# Tuning a minibinder against a YbaK domain protein

The target was a YbaK/aminoacyl-tRNA synthetase-associated domain-containing protein from Nitriliruptoria.

Target sequence: MDPRFANTAAFCAEYGYTMGQSANCILVVAKTGPPAYSANLVQATRRLDVNRTVRRLMGVRKASFASPEETVEVTGMLTDGVTPFGLPDALPIHIDEPILDLDQVIVGGGSRALKILVDPEVFARMPGVKVVAELSRPGAA

Starting binder sequence: MSERFSFRPGKNKIIIFAGDNEIHIEFDPDNPGKKIPVTFRRGRERREEILSYEEAIELLRRLIA

Modelled complex:
Amino acid sequence: MDPRFANTAAFCAEYGYTMGQSANCILVVAKTGPPAYSANLVQATRRLDVNRTVRRLMGVRKASFASPEETVEVTGMLTDGVTPFGLPDALPIHIDEPILDLDQVIVGGGSRALKILVDPEVFARMPGVKVVAELSRPGAA
Amino acid sequence: MSERFSFRPGKNKIIIFAGDNEIHIEFDPDNPGKKIPVTFRRGRERREEILSYEEAIELLRRLIA
């Protein structure tokens, strides 16, 4: 089991939230062309569609998950704590459309020690954010 | 202001969970100039502060950064 998933599951169980209310913010790097990154917010129960949707959004022929080292370098945050709040202005942020249907969503707080519960409407008000259909695919049960 | 991101929350509540601590921030953008209630909770203990919009954003920035 992914340690990030287990940490989120423990939090949800303790506070009475569901895993569908939790979202992971995942950094993706372009593997072709000039170095470029994007941050991608998807529910913890779903899988980020890097090879189709993110790649296409970034306008490159190949993209992959950023390494932990790249993630810290670009965001100042550990991979298991990345948050959409306070990311660099030049970093594109993609929000999976189903997240906006939630009353409240749980995201990381920039470190492993923090969780943030918030109305997802706030993300639509952040500069540099794009709401994307089919950013994710269903995760394995 | 924030060196990483401009943040403009809607009419909602943000709750930050940090160990046994909870910080509840209640933004209301429909009331320009209205102070922001911030509640600090630790178990059964709580205290409330009233912050300006700028102070509340700075608090979020410090907690996240």
């Amino acid at each position: 089991m992914d340690p990030r998933f287990a940490n989120t599951a423990a939090f949800c169980a303790e506070y009475g939230y569901t895993m569908g209310q939790s979202a992971n913010c995942i950094l993706v790097v372009a593997k072709t062309g000039p170095p470029a990154y994007s941050a991608n917010l998807v529910q913890a129960t779903r899988r980020l569609d890097v090879n189709r949707t993110v790649r296409r959004l970034m306008g490159v022929r190949k993209a992959s998950f950023a390494s932990p080292e790249e993630t810290v370098e670009v965001t100042g945050m550990l991979t298991d704590g990345v948050t959409p709040f306070g990311l660099p202005d030049a970093l594109p942020i993609h929000i999976d459309e189903p997240i906006l249907d939630l009353d409240q969503v749980i995201v990381g707080g920039g470190s492993r020690a923090l969780k943030i519960l918030v109305d997802p409407e706030v993300f639509a008000r952040m500069p540099g954010v794009k709401v994307v259909a089919e950013l994710s695919r269903p995760g394995a049960a | 202001m924030s060196e990483r991101f401009s943040f403009r929350p809607g009419k909602n509540k943000i709750i930050i969970f940090a160990g046994d601590n909870e910080i509840h921030i209640e933004f209301d953008p429909d009331n320009p100039g209205k102070k922001i209630p911030v509640t600090f909770r630790r178990g059964r203990e709580r205290r409330e502060e009233i912050l300006s919009y700028e102070e509340a954003i700075e608090l979020l920035r410090r907690l996240i950064a």

All structures and binding changes here came from a computational model judging predicted interfaces, and none was measured.

## The binder's first strand and its neighbours

Round 1 made three swaps in the binder: F to Q at position 5, K to Q at position 11 and I to T at position 14. F5 had rested on target G86 and I14 on target V118, while K11 had no steady partner. Following these swaps, the binder was predicted to bind far more weakly, and the starting design remained the incumbent, the best so far. The variant could not be placed reliably, perhaps because two hydrophobic contacts had turned polar together.

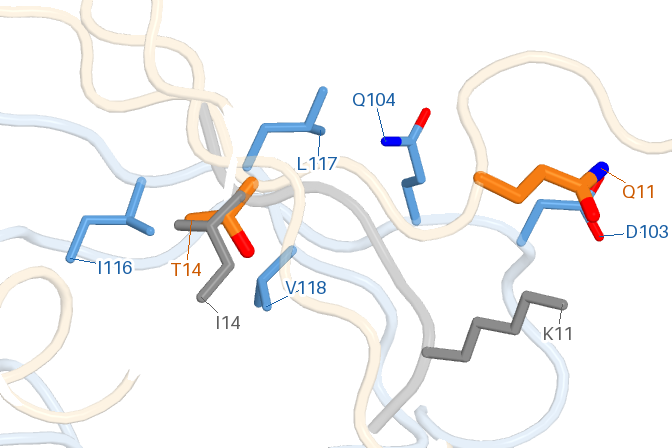
The swaps I to T at position 14 and K to Q at position 11 near target D103, Q104 and V118, with old side chains gray, new ones orange and target residues blue. Here and below, any dashes link polar atoms that lie close in one sampled model; the text follows the consensus of the predictions, so the two can differ.

Round 2 swapped P to G at position 9 and I to M at position 14. P9 had grazed target V122 and R125, and I14 had lain against target V118. The predicted effect on binding was an improvement, and the variant became the incumbent. M14 reached target F85 and I116 as well as V118, while G9 only brushed target R125. The longer, flexible methionine probably filled this hydrophobic patch better, though neither swap was tested alone.

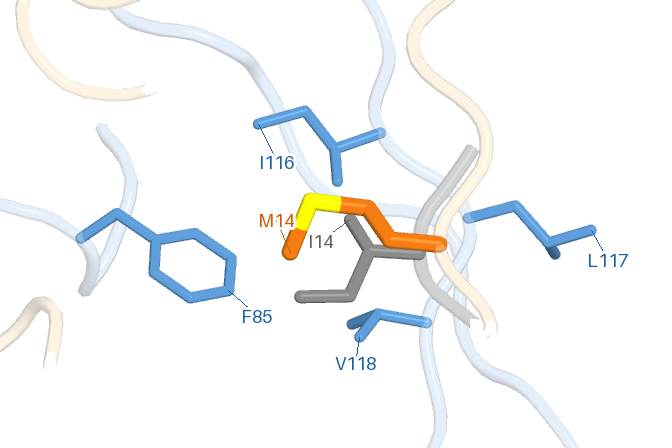
I to M at position 14, with target F85, I116, L117 and V118.

Round 3 tried A to P at position 18 and L to V at position 63. A18 had lightly touched target A113 and L114, and L63, on the binder's helix, had skimmed target G109 and L114. In this variant, the modelled bond with the target was far weaker than in the incumbent. Both new residues and binder I16 settled against target L114, so the contacts did not explain the loss. Proline, which lacks a backbone NH, may have strained the strand.

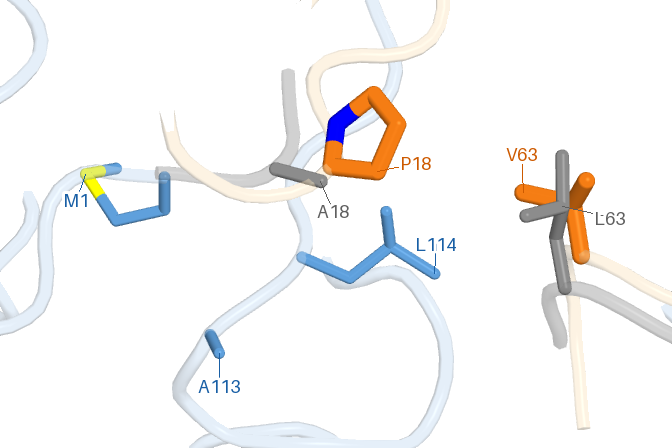
A to P at position 18 and L to V at position 63, with target A113 and L114.

Round 4 combined E to Q at position 3, K to Y at position 11 and I to N at position 16. E3 had touched target D89 and P127, with a backbone hydrogen bond to D89. K11 had grazed target D119, and I16 target L114 through I116. Set against the incumbent, the variant's predicted binding was far inferior. It had no dependable pose, possibly because asparagine suits a strand less well than isoleucine does.

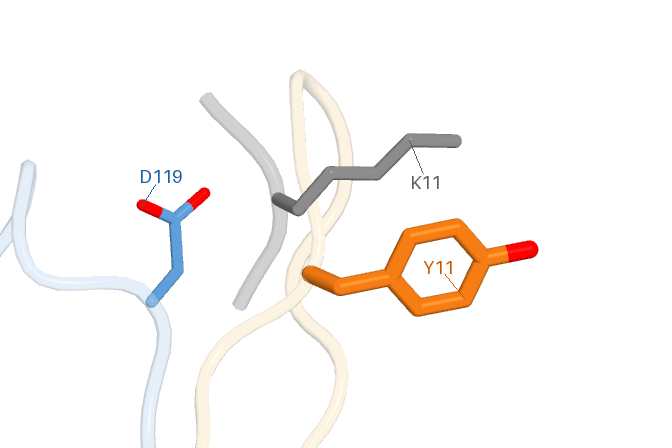
K to Y at position 11, overlaid on the earlier pose, with target D119.

## The helix and the N-terminal loop

Round 5 swapped S to F at position 6 and L to F at position 60, where neither old residue had steadily touched the target. The computed verdict was improved binding, and both swaps were carried forward. F60 now lay against target F85 and I116, binder I64 lost its contact with target I116, and F6 merely brushed target R125. The larger ring at position 60 plausibly bridged the gap from the helix to the hydrophobic patch, although F6 may have contributed.

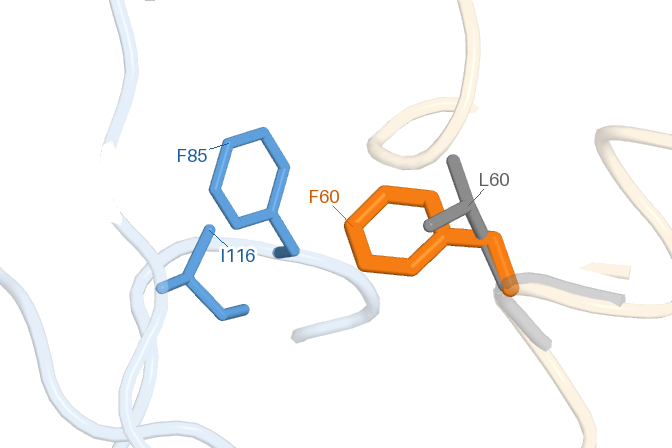
L to F at position 60, with target F85 and I116.

Round 6 tried M to R at position 1, R to E at position 4 and I to L at position 15. M1 had grazed target D89, and I15 had paired backbones with target L117 while leaning on it. Binder R4 had nestled among target L87, D89, I93 and M126, hydrogen bonding to the target backbone at G86, P88, D89, L91, P127 and G128. After these swaps, the binder was expected to bind far more weakly. No reliable pose emerged. Reversing the charge at position 4 was a likely contributor, since glutamate cannot donate hydrogen bonds to backbone carbonyls as arginine does.

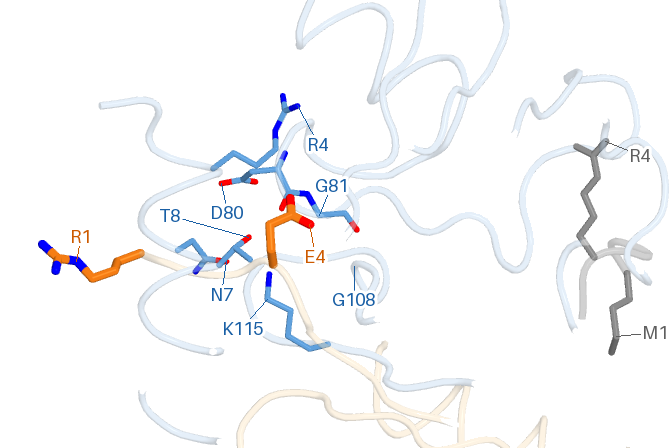
R to E at position 4 and M to R at position 1, overlaid on the earlier pose, with target residues including N7, D80 and K115.

## Side chains along the paired strands

Round 7 made one swap, I to M at position 15, where isoleucine had held target L117 through both packing and backbone pairing. The predicted effect, judged against the incumbent, was a large reduction in binding. The model could no longer place the binder with confidence. Hydrophobicity alone was apparently insufficient: isoleucine branches at its beta carbon, which favors an extended backbone and may have kept the strands paired.

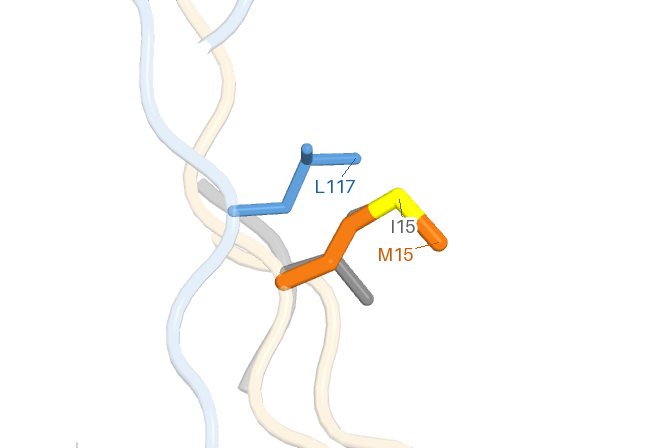
I to M at position 15, with target L117.

Round 8 swapped F to K at position 5 and F to K at position 17. F5 had rested on target G86, while F17 had sat against target F11, Y15 and K115 and paired backbones with K115. Here the modelled bond with the target was far weaker than in the incumbent. No clear pose remained. A charged lysine probably suited the target's aromatic patch poorly, though the two swaps were not separated.

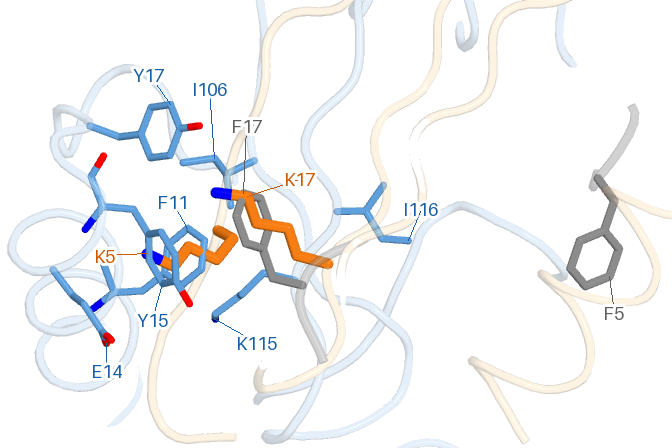
F to K at positions 17 and 5, overlaid on the earlier pose, with target F11, Y15, Y17 and K115.

Round 9 combined M to Q at position 1, K to P at position 13 and A to D at position 18. The old contacts were all faint: M1 with target D89, K13 with target L117 through D119, and A18 with target A113 and L114. Compared with the incumbent, this variant had superior predicted binding and took its place. D18 leaned on target L114, and P13 skimmed target Q104 and L117. Binder R8 met target R125, and the G10 and K11 backbones bonded to target E121 and D119, while G9 let go of target R125 and N12 of target V122. Proline may have reshaped this loop, but no swap could be credited alone.

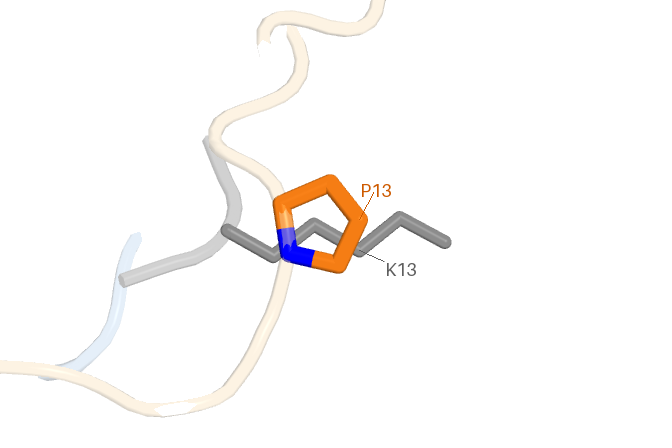
K to P at position 13, with no target residue near enough to draw.

Round 10 tried F to P at position 7 and F to W at position 17. F7 had touched target V122, and F17 target F11, Y15, Y17 and K115. The computed verdict was essentially unchanged binding, so the incumbent stayed. Both new residues kept those contacts, and W17 added target L117. Binder I16 also met target I116, and D18 formed a salt bridge with target R112. The aromatic patch seemed to accept a larger ring, but the extra contacts brought no net gain.

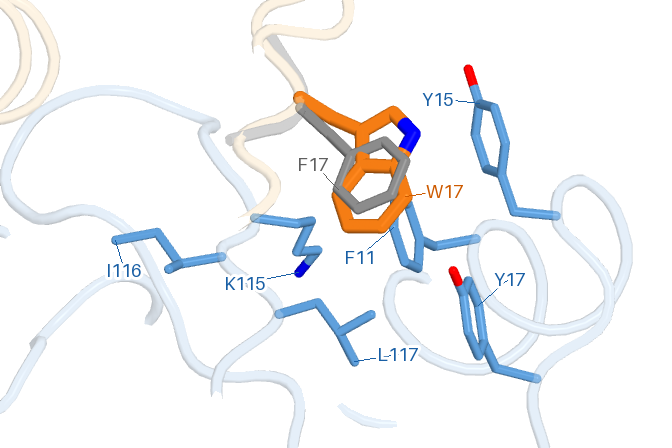
F to W at position 17, with target F11, Y15, Y17, K115 and L117.

## The long loop and the flanks of the strand

Round 11 swapped only F to I at position 5, where the ring had rested on target G86. Following this swap, the binder was predicted to bind more strongly and became the incumbent. I5 made just glancing contact with G86. Binder G9 regained its backbone hydrogen bond to target R125, while R8 left that residue and G10 lost its bond to target E121. The contacts gave no clear explanation, though a smaller side chain may have let the loop settle.

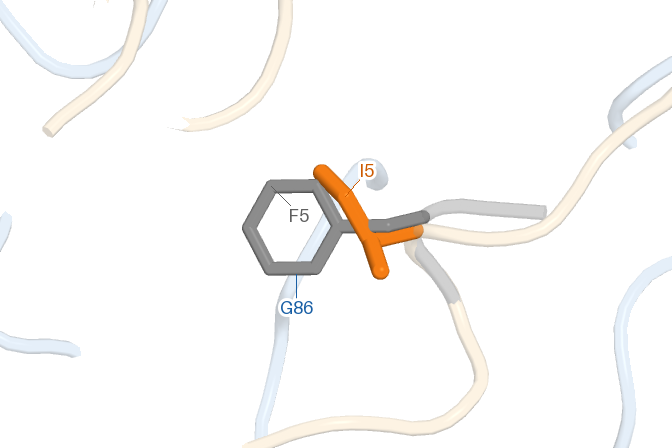
F to I at position 5, with target G86.

Round 12 tried F to W at position 7 and G to R at position 9. F7 had by now been lying on target F85, with the G9 backbone bonded to target R125. The effect on predicted binding was a reduction. W7 only grazed target V122, and R9 target D119 and E121. Binder P13 lost its bond to target Q104, F17 left target Y17, and R8 pressed against the like charge of target R125. Extra bulk probably displaced the loop.

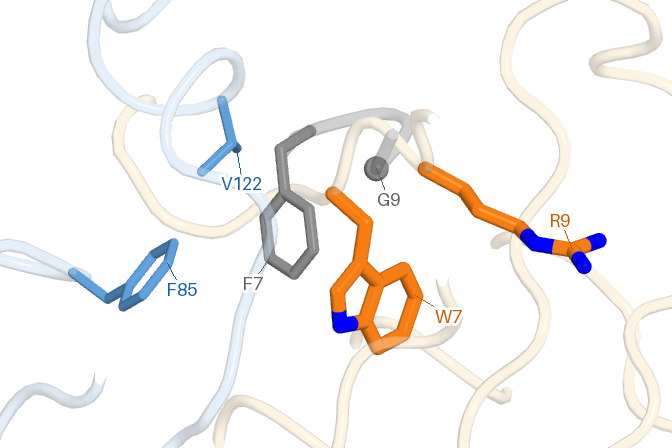
G to R at position 9 and F to W at position 7, with target F85 and V122.

Round 13 combined K to R at position 11, L to R at position 63 and I to E at position 64. K11 had formed a salt bridge with target D103 and a backbone hydrogen bond to target D119. L63 had skimmed target L114, and I64 had rested on target F85. In this variant, the computed bond was far weaker than in the incumbent. Its placement was uncertain, plausibly because the helix now offered charges to a hydrophobic surface.

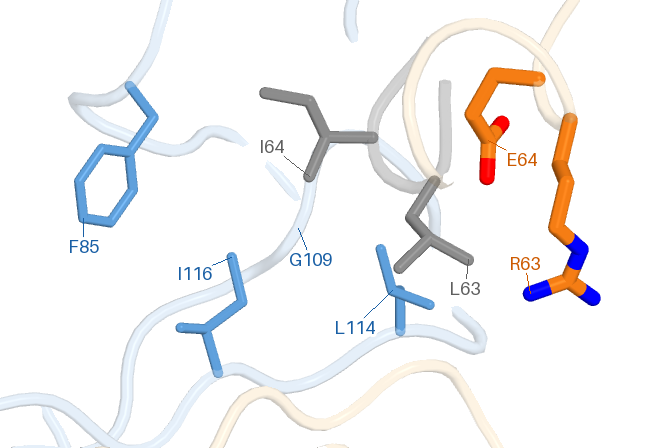
I to E at position 64 and L to R at position 63, overlaid on the earlier pose, with target F85, L114 and I116.

Round 14 swapped G to K at position 10 and I to R at position 15. G10 had brushed target D119, E121 and V122, and I15 had held target L117. Set against the incumbent, the variant's modelled binding was inferior. R15 kept both the packing and the pairing, and K10 formed a salt bridge with target D119 and touched E121. However, G9 and K11 lost their backbone bonds to the target, and N12 left target Q104, losses that may have outweighed the new charge pair.

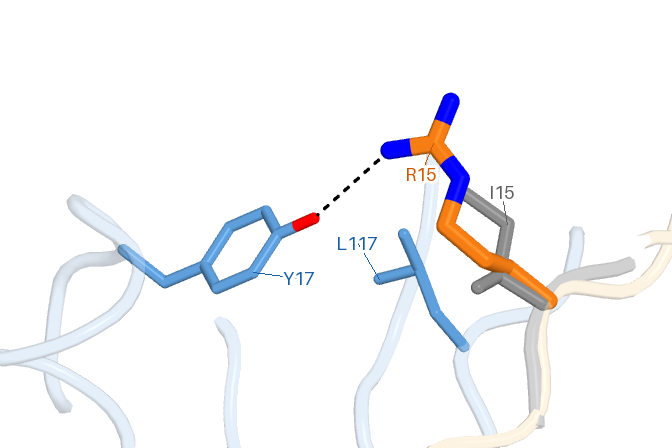
I to R at position 15, with target Y17 and L117.

Round 15 tried E to Y at position 3, I to W at position 15 and F to Y at position 60. E3 had held target D89, I15 target L117, and F60 target F85 and I116. The predicted verdict was greatly reduced binding. With no trustworthy pose, the cause stayed open, although round 7 made the loss of I15 a suspect, and burying a hydroxyl at position 60 could also have been costly.

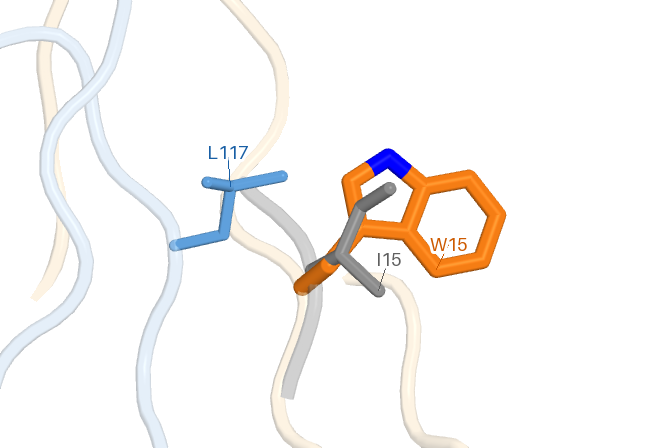
I to W at position 15, with target L117.

Round 16 swapped E to K at position 3 and I to T at position 16. E3 had lain against target D89 and bonded to it through the backbone, while I16 had grazed target L114 through I116. With these swaps, the binder was expected to bind far more weakly. It found no settled pose, even though lysine might have attracted D89. As in round 4, a polar residue at position 16 may have undermined the binder's own fold.

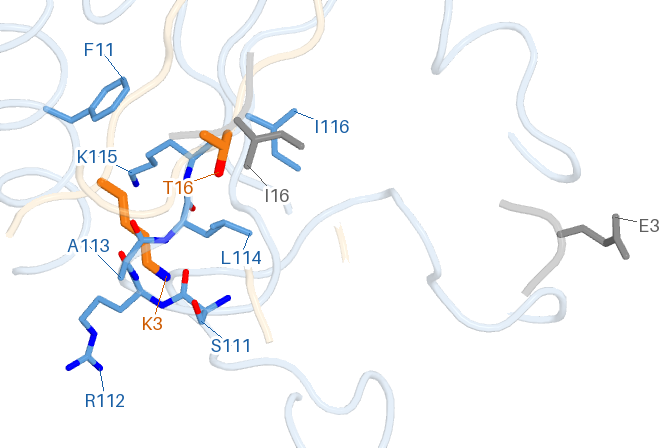
E to K at position 3 and I to T at position 16, overlaid on the earlier pose, with target F11 and S111 through I116.

Round 17 tried E to D at position 3 and P to S at position 13. The old residues had made backbone hydrogen bonds to target D89 and Q104, respectively. The computed effect on binding was a large reduction, and the pose became unreliable. Charge was conserved, so the shorter acid or the loss of proline's rigidity may have been responsible.

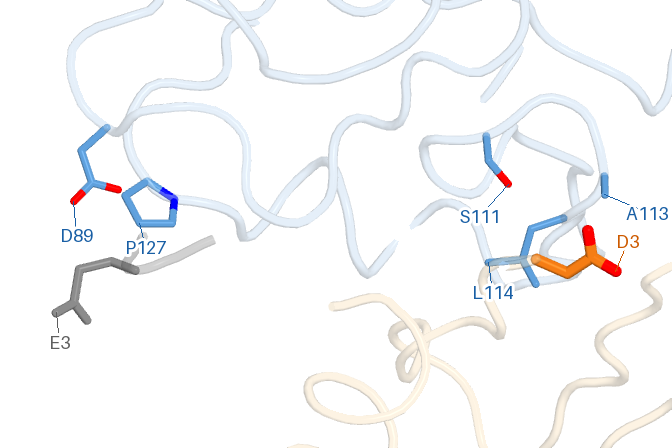
E to D at position 3, overlaid on the earlier pose, with target residues including D89 and P127.

Round 18 combined R to I at position 4, F to I at position 7 and I to E at position 15. Binder R4 had bonded to the target loops around P88 and P127, F7 had touched target F85, and I15 had held target L117. Against the incumbent, predicted binding was far inferior. No convincing pose emerged, and losing either the arginine's hydrogen bonds or the strand's isoleucine might have sufficed.

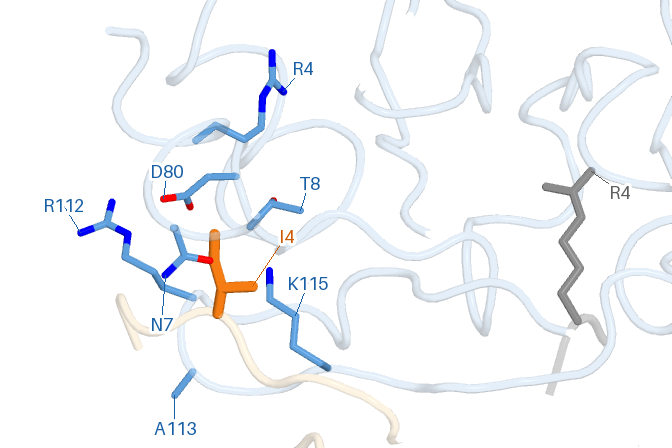
R to I at position 4, overlaid on the earlier pose, with target residues including N7, D80 and R112.

## The whole interface

The best design was the incumbent from round 11, predicted to bind far better than the start, with a confidently modelled interface. It carried Q1, I5, F6, G9, P13, M14, D18 and F60.

Final binder sequence: QSERIFFRGGKNPMIIFDGDNEIHIEFDPDNPGKKIPVTFRRGRERREEILSYEEAIELFRRLIA

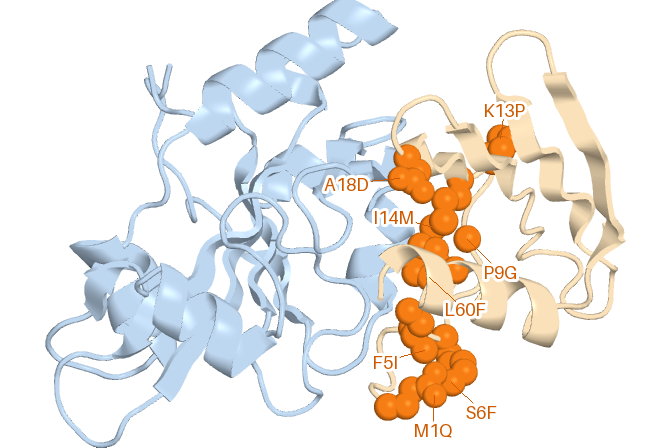
The final complex, with the target pale blue, the binder pale orange and side chains that differ from the start as orange spheres.

The predictions favored a binder strand paired with target K115 and L117, carrying isoleucine at position 15 and an aromatic ring at position 17 against target F11, Y15 and Y17. They favored covering target F85 and I116 with hydrophobic side chains: methionine at position 14 and phenylalanine at position 60, supported by I64. In the binder's loop, they favored arginine at position 4 for its hydrogen bonds to the target backbone, and isoleucine over phenylalanine at position 5, with E3, G9, K11, N12 and P13 supplying further polar contacts.

The clearest thing to avoid was replacing I15, where even methionine was heavily penalized. More tentatively, because these swaps came in groups, the predictions disfavored replacing binder E3 or R4, polar residues at positions 14 and 16, charges at positions 17, 63 and 64, proline at position 18, and added bulk at positions 7 and 9.